Q: The target is an acyl carrier protein from Pseudomonas viridiflava: MDAEANREELTQEIIELFVSIIGFTPREAVSAQTNFIKDFDIIDDDLTCFMMQVKWRYKLNPDPGWQKIETIDEVVNLVMGKR

The starting design is an antibody Fv: VH: QVQLVQSGAEVKKPGSSVKVSCKASGGSFSNKAFGWVRQAPGQGLEWVGSVIATSGTANYARKFQGRVTITADKSSNIAYMELTSLRFEDTAVYYCARAFFILSRDSFEIAGILFMVWGQGTTVTVSS VL: QSALTQPPSASGSPGQSVTISCTGTYNDDDDDEIFSWYQQHAGKVPKLMIFEDSAMPSGVPDRFSGSKSGNTASLTVSGLQAEDEADYYCSSTADSDPRVVFGGGTKLTVL

Co-folded model of the target and the binder:
């Protein structure tokens, strides 16, 4: 399994987390390019809850750059860099 | 930002009922759970119960089973807690809180809830 | 099934570290329980501080941390400051039923 197949699998996991935790976004409207703010105006406790659970699930260390992450693909990058 | 604004203070007689409201604003109401937590004077936090806004499914602490009804009105973004057969020991501040599902680390199954956003509290005083 | 036991009080001087324990019942040894910690200043509403081992990213200082071993969760406050004086409540939650248990609370005094 190559790195792009691993990335695609991780992307689908993170999209599933996002949809399940946020709760109002239809699965088909979310992709790697989805921007939390521009596409859904998500800037509050929903985003905090999502990011907290990503950190917990993937055992990430605290990252001062979290407040600048705006897209699903950037979350995937964060998780891939940890692994 | 999500904000929760609760109805005003209530003074009630023993044996009566109280219904406290909690209006959510600034976020999505759908697919959220709301919790009710009370705090008697000088005492700790006590979970009363929770409701899932979309399904209307409610779960109550054993102590309150049969006396409490927790509901959510999706169209108005208001959650309610009604407590009946009031006793002096029901005197407390009643908080609503917006709850978020915690998913299992190993799956996408619900593994619990947590309370991130709290209302300002509603004082209910039961006196003769 | 758990009742959560906390010490009723804890204290420390500025700059010290304080640890507050939270223990579930030992005959309901549910390792899948998820613990959180709430802070409440006098006259204020509770605030979620810790999810499991981590301070909440929404402005909670790193000097707040959590840990768990068996059915015991711990809150550690390092570099103690006067503003940390508050009541601290652990809570546990498990499974798909939205059931929550709170500990009795610990009053933290900063000397």
């Amino acid at each position: 399994m190559d790195a792009e197949a691993n990335r695609e699998e991780l992307t689908q996991e993170i999209i599933e987390l996002f949809v399940s935790i946020i709760g109002f976004t239809p699965r088909e409207a979310v992709s790697a390019q989805t921007n939390f703010i521009k596409d859904f105006d998500i800037i509050d406790d929903d985003l905090t809850c999502f990011m907290m659970q990503v950190k917990w699930r993937y055992k990430l260390n605290p990252d001062p750059g979290w407040q600048k992450i705006e897209t699903i693909d950037e979350v995937v990058n964060l998780v891939m860099g940890k692994r | 930002q999500v904000q929760l604004v609760q109805s005003g203070a209530e003074v009630k007689k023993p044996g009566s009922s109280v219904k406290v409201s909690c209006k959510a604003s600034g976020g999505s109401f759908s697919n959220k759970a709301f919790g009710w937590v009370r705090q008697a004077p000088g005492q700790g936090l006590e979970w009363v119960g929770s409701v899932i806004a979309t399904s209307g499914t409610a779960n109550y602490a054993r102590k309150f089973q049969g006396r409490v009804t927790i509901t959510a009105d999706k169209s108005s973004n208001i959650a309610y807690m009604e407590l009946t057969s009031l006793r002096f020991e029901d005197t407390a501040v009643y908080y609503c809180a917006r709850a978020f599902f915690i998913l299992s680390r190993d799956s996408f199954e619900i593994a619990g809830i947590l309370f991130m956003v709290w209302g300002q509290g509603t004082t209910v005083t039961v006196s003769s | 099934q758990s009742a959560l036991t906390q010490p009723p009080s804890a204290s420390g001087s500025p700059g010290q570290s304080v640890t507050i324990s939270c223990t579930g019942t030992y005959n309901d040894d549910d390792d899948d329980e998820i613990f959180s910690w709430y802070q409440q200043h006098a006259g204020k509403v509770p605030k979620l501080m810790i999810f499991e081992d981590s301070a909440m990213p929404s402005g909670v200082p790193d000097r707040f941390s959590g840990s768990k071993s068996g059915n015991t969760a711990s809150l550690t406050v390092s570099g103690l400051q006067a503003e940390d004086e508050a009541d601290y409540y652990c809570s546990s939650t498990a499974d798909s039923d939205p059931r929550v248990v709170f500990g009795g609370g610990t009053k933290l005094t900063v000397l």

How does it sit on the target?

A: Every structure and binding outcome here is predicted, not measured. H: and L: mark the heavy and light chains, each numbered sequentially, and unprefixed residues are the target's.

CDR-H3 makes most of the contacts. H:F100 lies against D45, D46 and C49, H:L103 against S20 and I21, and H:F108 against E13, E16 and L17. The loop's backbone hydrogen-bonds to Q53 and R57. H:K32 forms a salt bridge with D46, and the light chain gathers around M52 and W56.

Q: Does the substitution H:S107T weaken or strengthen predicted binding?

A: It weakens it. The CDR-H3 serine hydrogen-bonds to R57 through its backbone, whereas threonine keeps no lasting contact. Branching so near the backbone may disturb the loop's shape.

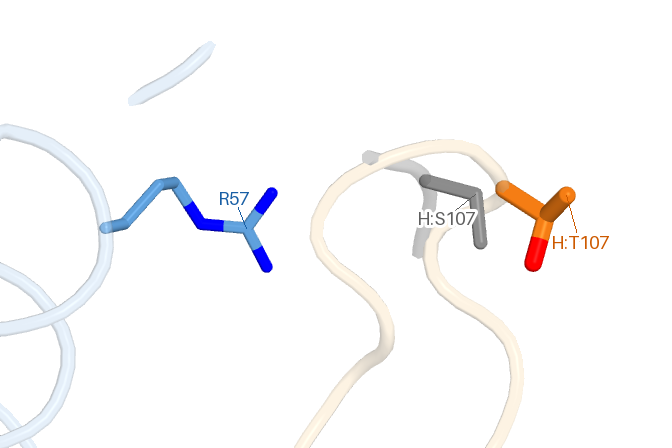
H:S107T beside R57, with the old side chain in gray, the new one in orange and the target in blue. Dashes in these pictures mark polar contacts in a single prediction; the text goes by what most predictions agree on, which may be fewer bonds.

Q: Is modelled binding diminished in the H:S104G + L:F51W variant?

A: Yes, diminished. Glycine preserves the backbone bond from H:104 to R57. The framework tryptophan adds Q53 to the phenylalanine's contacts with M52 and W56, but L:S54 loses its hydrogen bond to K55. A looser CDR-H3 or a bulkier ring could be responsible.

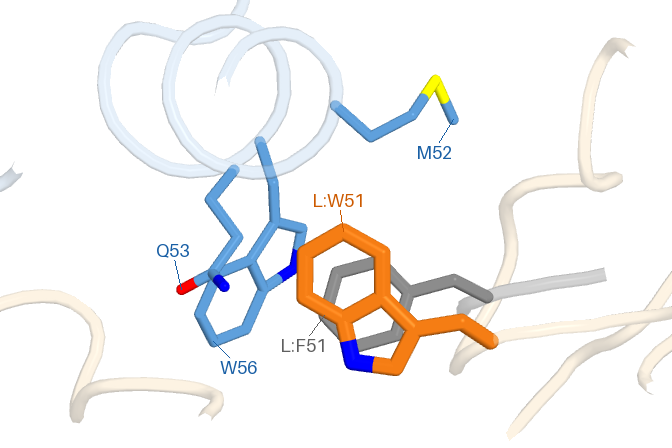
L:F51W with M52, Q53 and W56.

Q: How does H:F108G compare with the current lead in predicted affinity?

A: It falls short. The ring covers E13, E16 and L17 along a helix, and glycine leaves that surface bare. H:F100 also slips off D45 and D46, and H:F101 loses its bond to Q53, suggesting that the ring helps seat the whole loop.

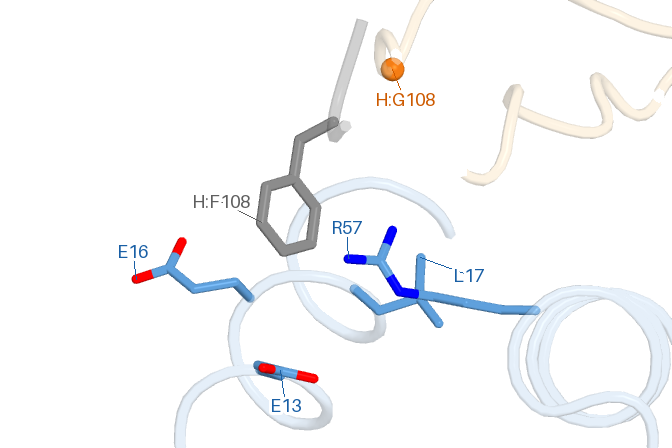
H:F108G with E13, E16, L17 and R57.

Q: Pick the word for the expected binding of H:R105P: stronger or weaker?

A: Weaker. This CDR-H3 arginine rests against W56 and hydrogen-bonds to its backbone, though it also sits near the like-charged K59. Proline still touches W56 and makes a backbone bond to R57, but cannot donate a hydrogen bond. That loss seems to outweigh any relief from repulsion.

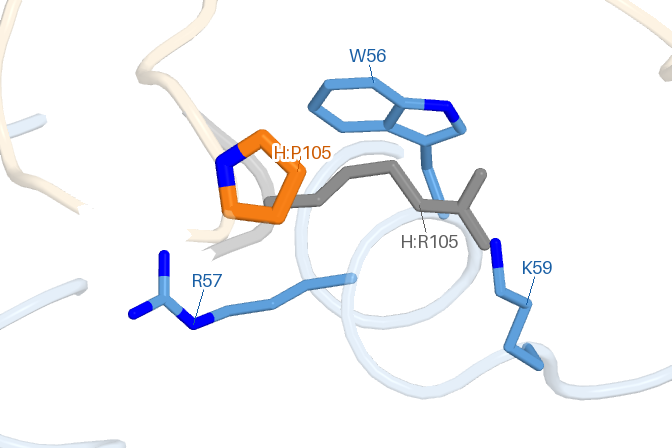
H:R105P with W56, R57 and K59.

Q: Where does H:D106L + L:S54M stand against the current lead in predicted binding?

A: About level, so neither substitution is kept. The CDR-H3 aspartate only grazes R57, and leucine finds no regular partner. In CDR-L2, methionine trades serine's hydrogen bond to K55 for packing against M52, K55 and W56, possibly an even exchange.

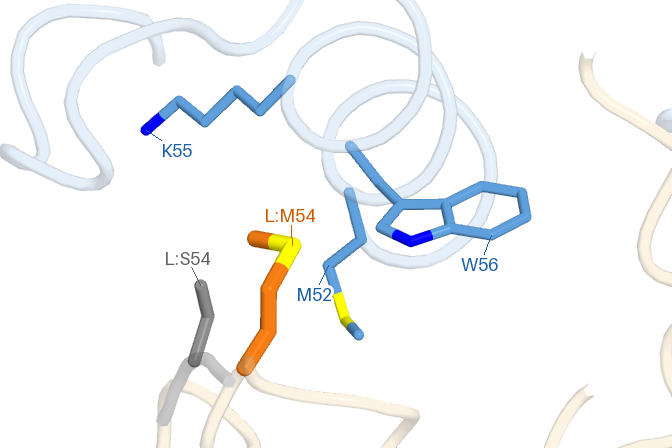
L:S54M with M52, K55 and W56.

Q: Claim: H:S107I + L:E52R is predicted to bind better than the current lead. Agree or disagree?

A: Disagree; it fares far worse. The serine bonds to R57 and the CDR-L2 glutamate lies against W56, but the variant cannot be placed reliably, so its contacts are unknown. Isoleucine is branched like the earlier threonine, and arginine brings positive charge toward a region bearing K55 and R57. Either might hurt.

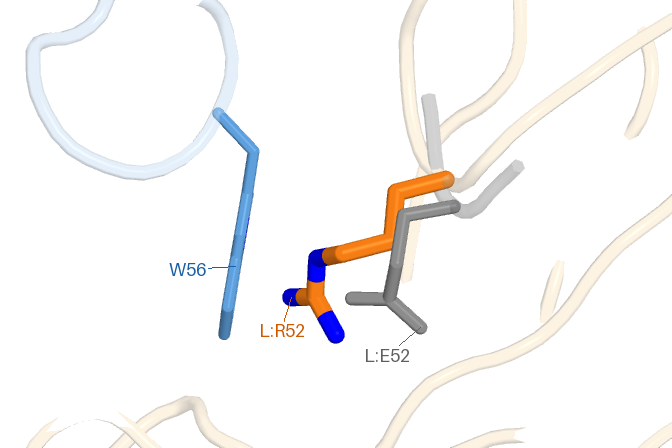
L:E52R beside W56.

Q: Does H:S104Q + L:E52F weaken or strengthen computed binding?

A: It strengthens it, and this becomes the current lead. Glutamine retains the backbone bond to R57. Where glutamate meets only W56, phenylalanine spreads across M52, Q53 and W56, a largely nonpolar patch that plausibly suits a ring better than a charge.

The binder also settles differently. H:A33 and H:I52 reach F24 in a target loop and H:T54 bonds to its backbone, while some heavy-chain contacts with D45 and T48 go. Neither substitution is tested alone, so the credit belongs to the pair.

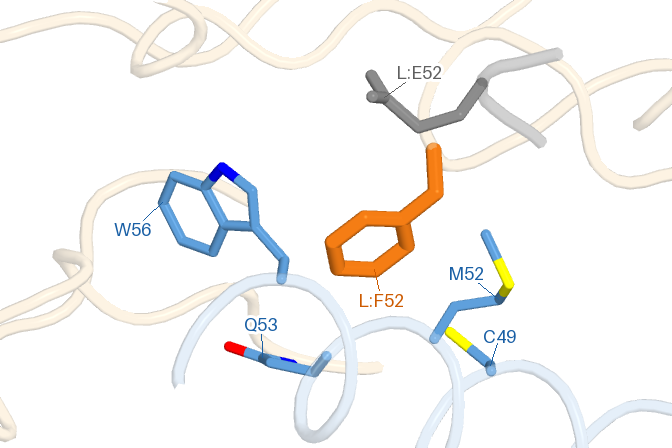
L:E52F with C49, M52, Q53 and W56, with the old binder laid onto the new pose.

Q: Is predicted binding diminished with H:F101T?

A: Yes. In the current lead, this CDR-H3 phenylalanine leans on F24 and makes backbone bonds to I21 and Q53. Threonine keeps only the Q53 bond, and H:A33, H:I52 and H:T54 all let go of F24. The large ring appears to hold that cluster together.

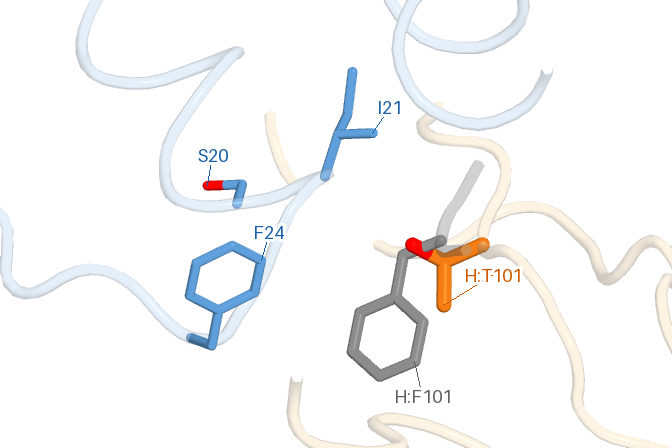
H:F101T with S20, I21 and F24.

Q: How does the predicted affinity of H:T54D compare with the current lead's?

A: It outperforms the lead and replaces it. The CDR-H2 threonine hydrogen-bonds to the backbone of F24, while aspartate only brushes F24 and T25. The contacts do not explain the gain, though that bond is evidently dispensable.

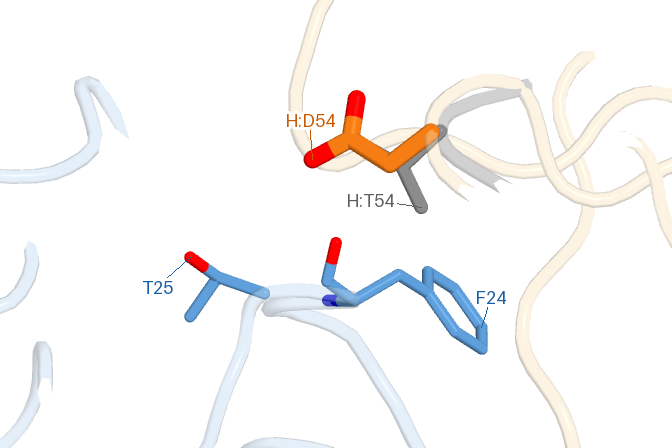
H:T54D with F24 and T25.

Q: Stronger or weaker: which describes the modelled binding of H:S107N?

A: Neither; it is about equal, and serine stays. Asparagine makes the same backbone bond to R57. It is compact, polar and unbranched next to the backbone, which may let the loop keep its shape.

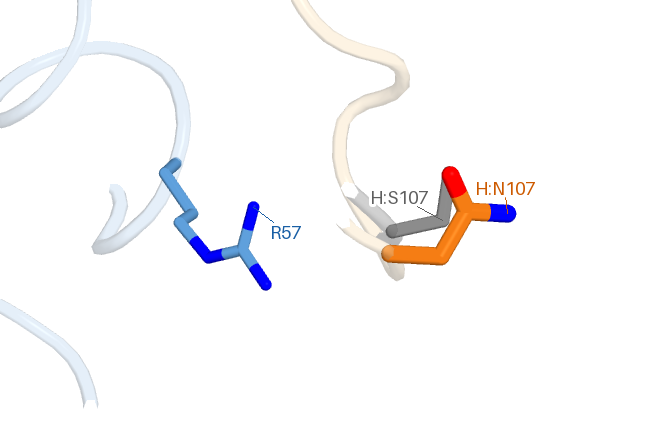
H:S107N beside R57.

Q: Where does H:S107Q stand relative to the current lead in expected binding?

A: Far behind. The backbone bond to R57 survives and H:R105 gains contact with that residue, but H:F101 loses its backbone bond to I21. Glutamine is just one carbon longer than asparagine, so the extra length may strain the loop at a distance.

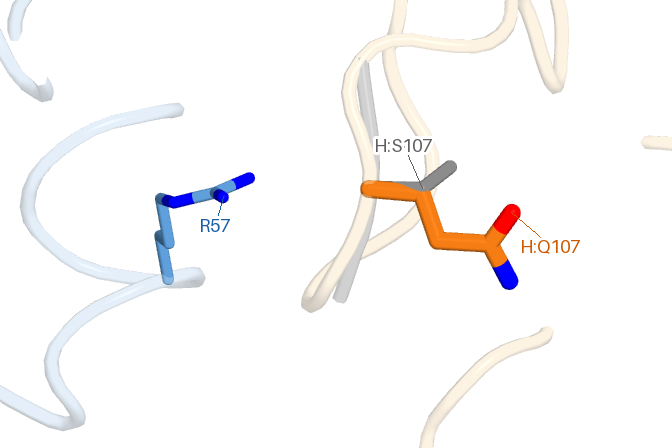
H:S107Q beside R57.

Q: Claim: H:A99G + H:D106N is a better binder than the current lead in the predictions. Agree?

A: Disagree; it is much worse. Both sites are marginal contacts: alanine skims F24 and glycine leaves it, while asparagine grazes R57 as aspartate does. Elsewhere, the H:R98 salt bridge to D46 goes, as do the contacts of H:F100 with I22 and H:N31 with F40, and new ones with I22, G23 and W56 do not compensate. Glycine may loosen the base of CDR-H3, but its effect is not isolated.

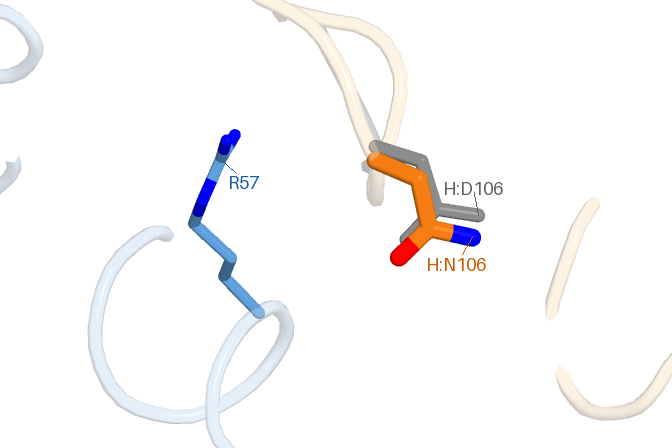
H:D106N beside R57.

Q: Does H:F108R + L:P57N weaken or strengthen predicted binding?

A: It weakens it. Arginine forms a salt bridge with E16 but gives up the ring's contacts with L17 and R57. In CDR-L2, asparagine engages D45 more fully than proline does. Lost nonpolar packing would fit the earlier glycine result, although either substitution could contribute.

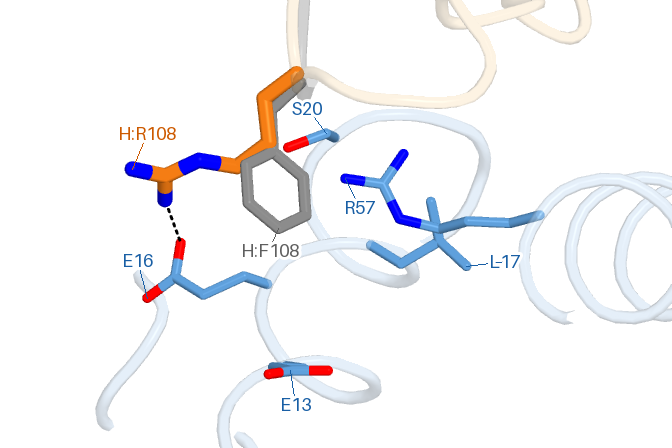
H:F108R with E13, E16, L17, S20 and R57.

Q: Is computed binding diminished in the H:F108E variant?

A: Yes, greatly. Glutamate pairs with R57 but abandons E16 and L17. The binder moves, taking H:F100 off I22 and D46, and H:N31 off F40. Nearby E13 and E16 may repel the acid, but the common thread with glycine and arginine is the missing ring over L17.

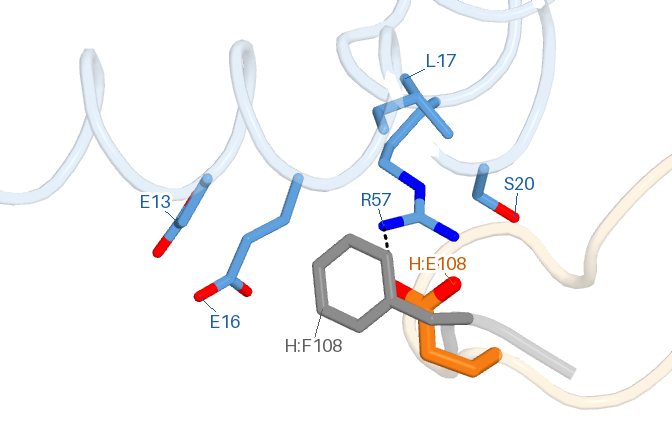
H:F108E with E13, E16, L17, S20 and R57.

Q: How does H:G27D + L:F52Y compare with the current lead in modelled affinity?

A: It falls far short. Tyrosine keeps the contacts with M52, Q53 and W56 and adds a hydrogen bond to Q53. The CDR-H1 glycine lies just within reach of D41, and aspartate makes no stable contact. The contacts alone do not account for the drop; repulsion from D41 or the cost of burying a hydroxyl might.

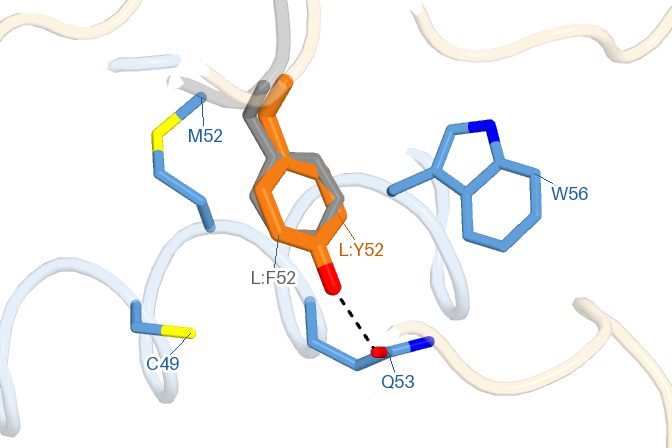
L:F52Y with C49, M52, Q53 and W56.

Q: Pick the word for the predicted binding of H:R105L: stronger or weaker?

A: Much weaker. Arginine lies along W56, bonds to its backbone and uses its own backbone to hold R57. With leucine, no dependable binding arrangement emerges. Like proline, leucine lacks the long reach and hydrogen-bonding tip that this site appears to need.

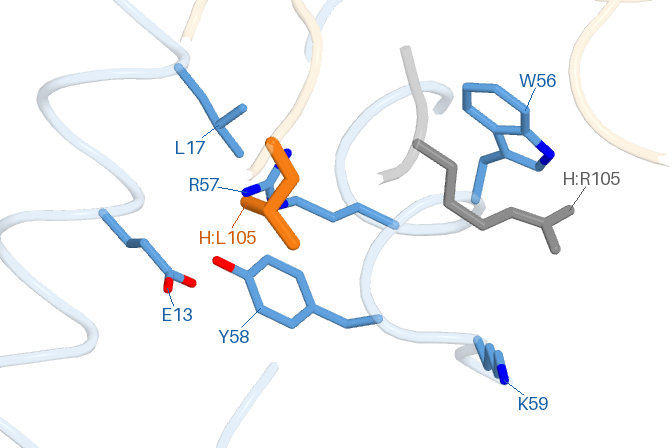
H:R105L with E13, L17, W56, R57, Y58 and K59, with the variant laid onto the earlier design's pose.

Q: Where does L:S58D stand against the current lead in predicted binding?

A: Far behind. This CDR-L2 serine holds D45 through both its backbone and its hydroxyl. Aspartate loses both bonds, probably because the two acids repel. The disruption extends to the heavy chain, where H:N31 leaves F40, H:L103 leaves S20 and H:F101 loses its bond to I21.

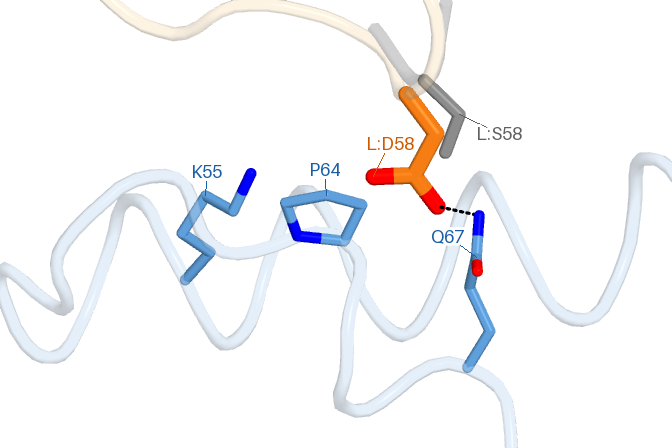
L:S58D with K55, P64 and Q67, with the old binder laid onto the new pose.

Q: Which design is best overall?

A: The one carrying H:S104Q + L:E52F + H:T54D. It is predicted to bind far better than the starting design, with a confidently modelled interface.

Its sequence is: VH: QVQLVQSGAEVKKPGSSVKVSCKASGGSFSNKAFGWVRQAPGQGLEWVGSVIADSGTANYARKFQGRVTITADKSSNIAYMELTSLRFEDTAVYYCARAFFILQRDSFEIAGILFMVWGQGTTVTVSS VL: QSALTQPPSASGSPGQSVTISCTGTYNDDDDDEIFSWYQQHAGKVPKLMIFFDSAMPSGVPDRFSGSKSGNTASLTVSGLQAEDEADYYCSSTADSDPRVVFGGGTKLTVL

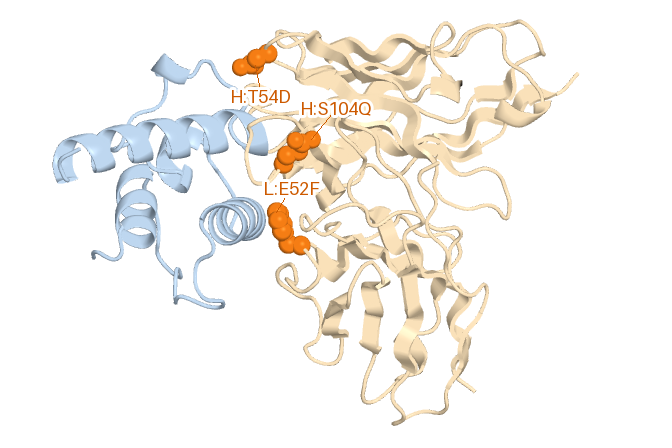
The whole final complex, with the target in pale blue, the binder in pale orange and the side chains that differ from the start as orange spheres.

Q: What does this target want from a binder?

A: The predictions favor aromatic rings at three sites: H:F101 against F24, H:F108 over E16, L17 and R57, and L:F52 across M52, Q53 and W56. The last arrives together with H:Q104, so its case is less direct. H:F100 and H:L103 add nonpolar packing along the helices, and H:A33 and H:I52 join the cluster at F24.

They also favor precisely placed polar groups: arginine at H:105 for the backbone of W56, serine at L:58 for D45, and serine or asparagine at H:107, whose backbone holds R57. H:R98 supplies a salt bridge to D46, and aspartate is preferred to threonine at H:54 for reasons that remain unclear.

They disfavor shrinking the heavy-chain rings or trading H:F108 for a charge, replacing H:R105 with a nonpolar residue, putting threonine or glutamine at H:107, and facing D45 with an acid at L:58. An added hydrogen bond or salt bridge is no guarantee of better predicted binding, especially when it costs existing packing.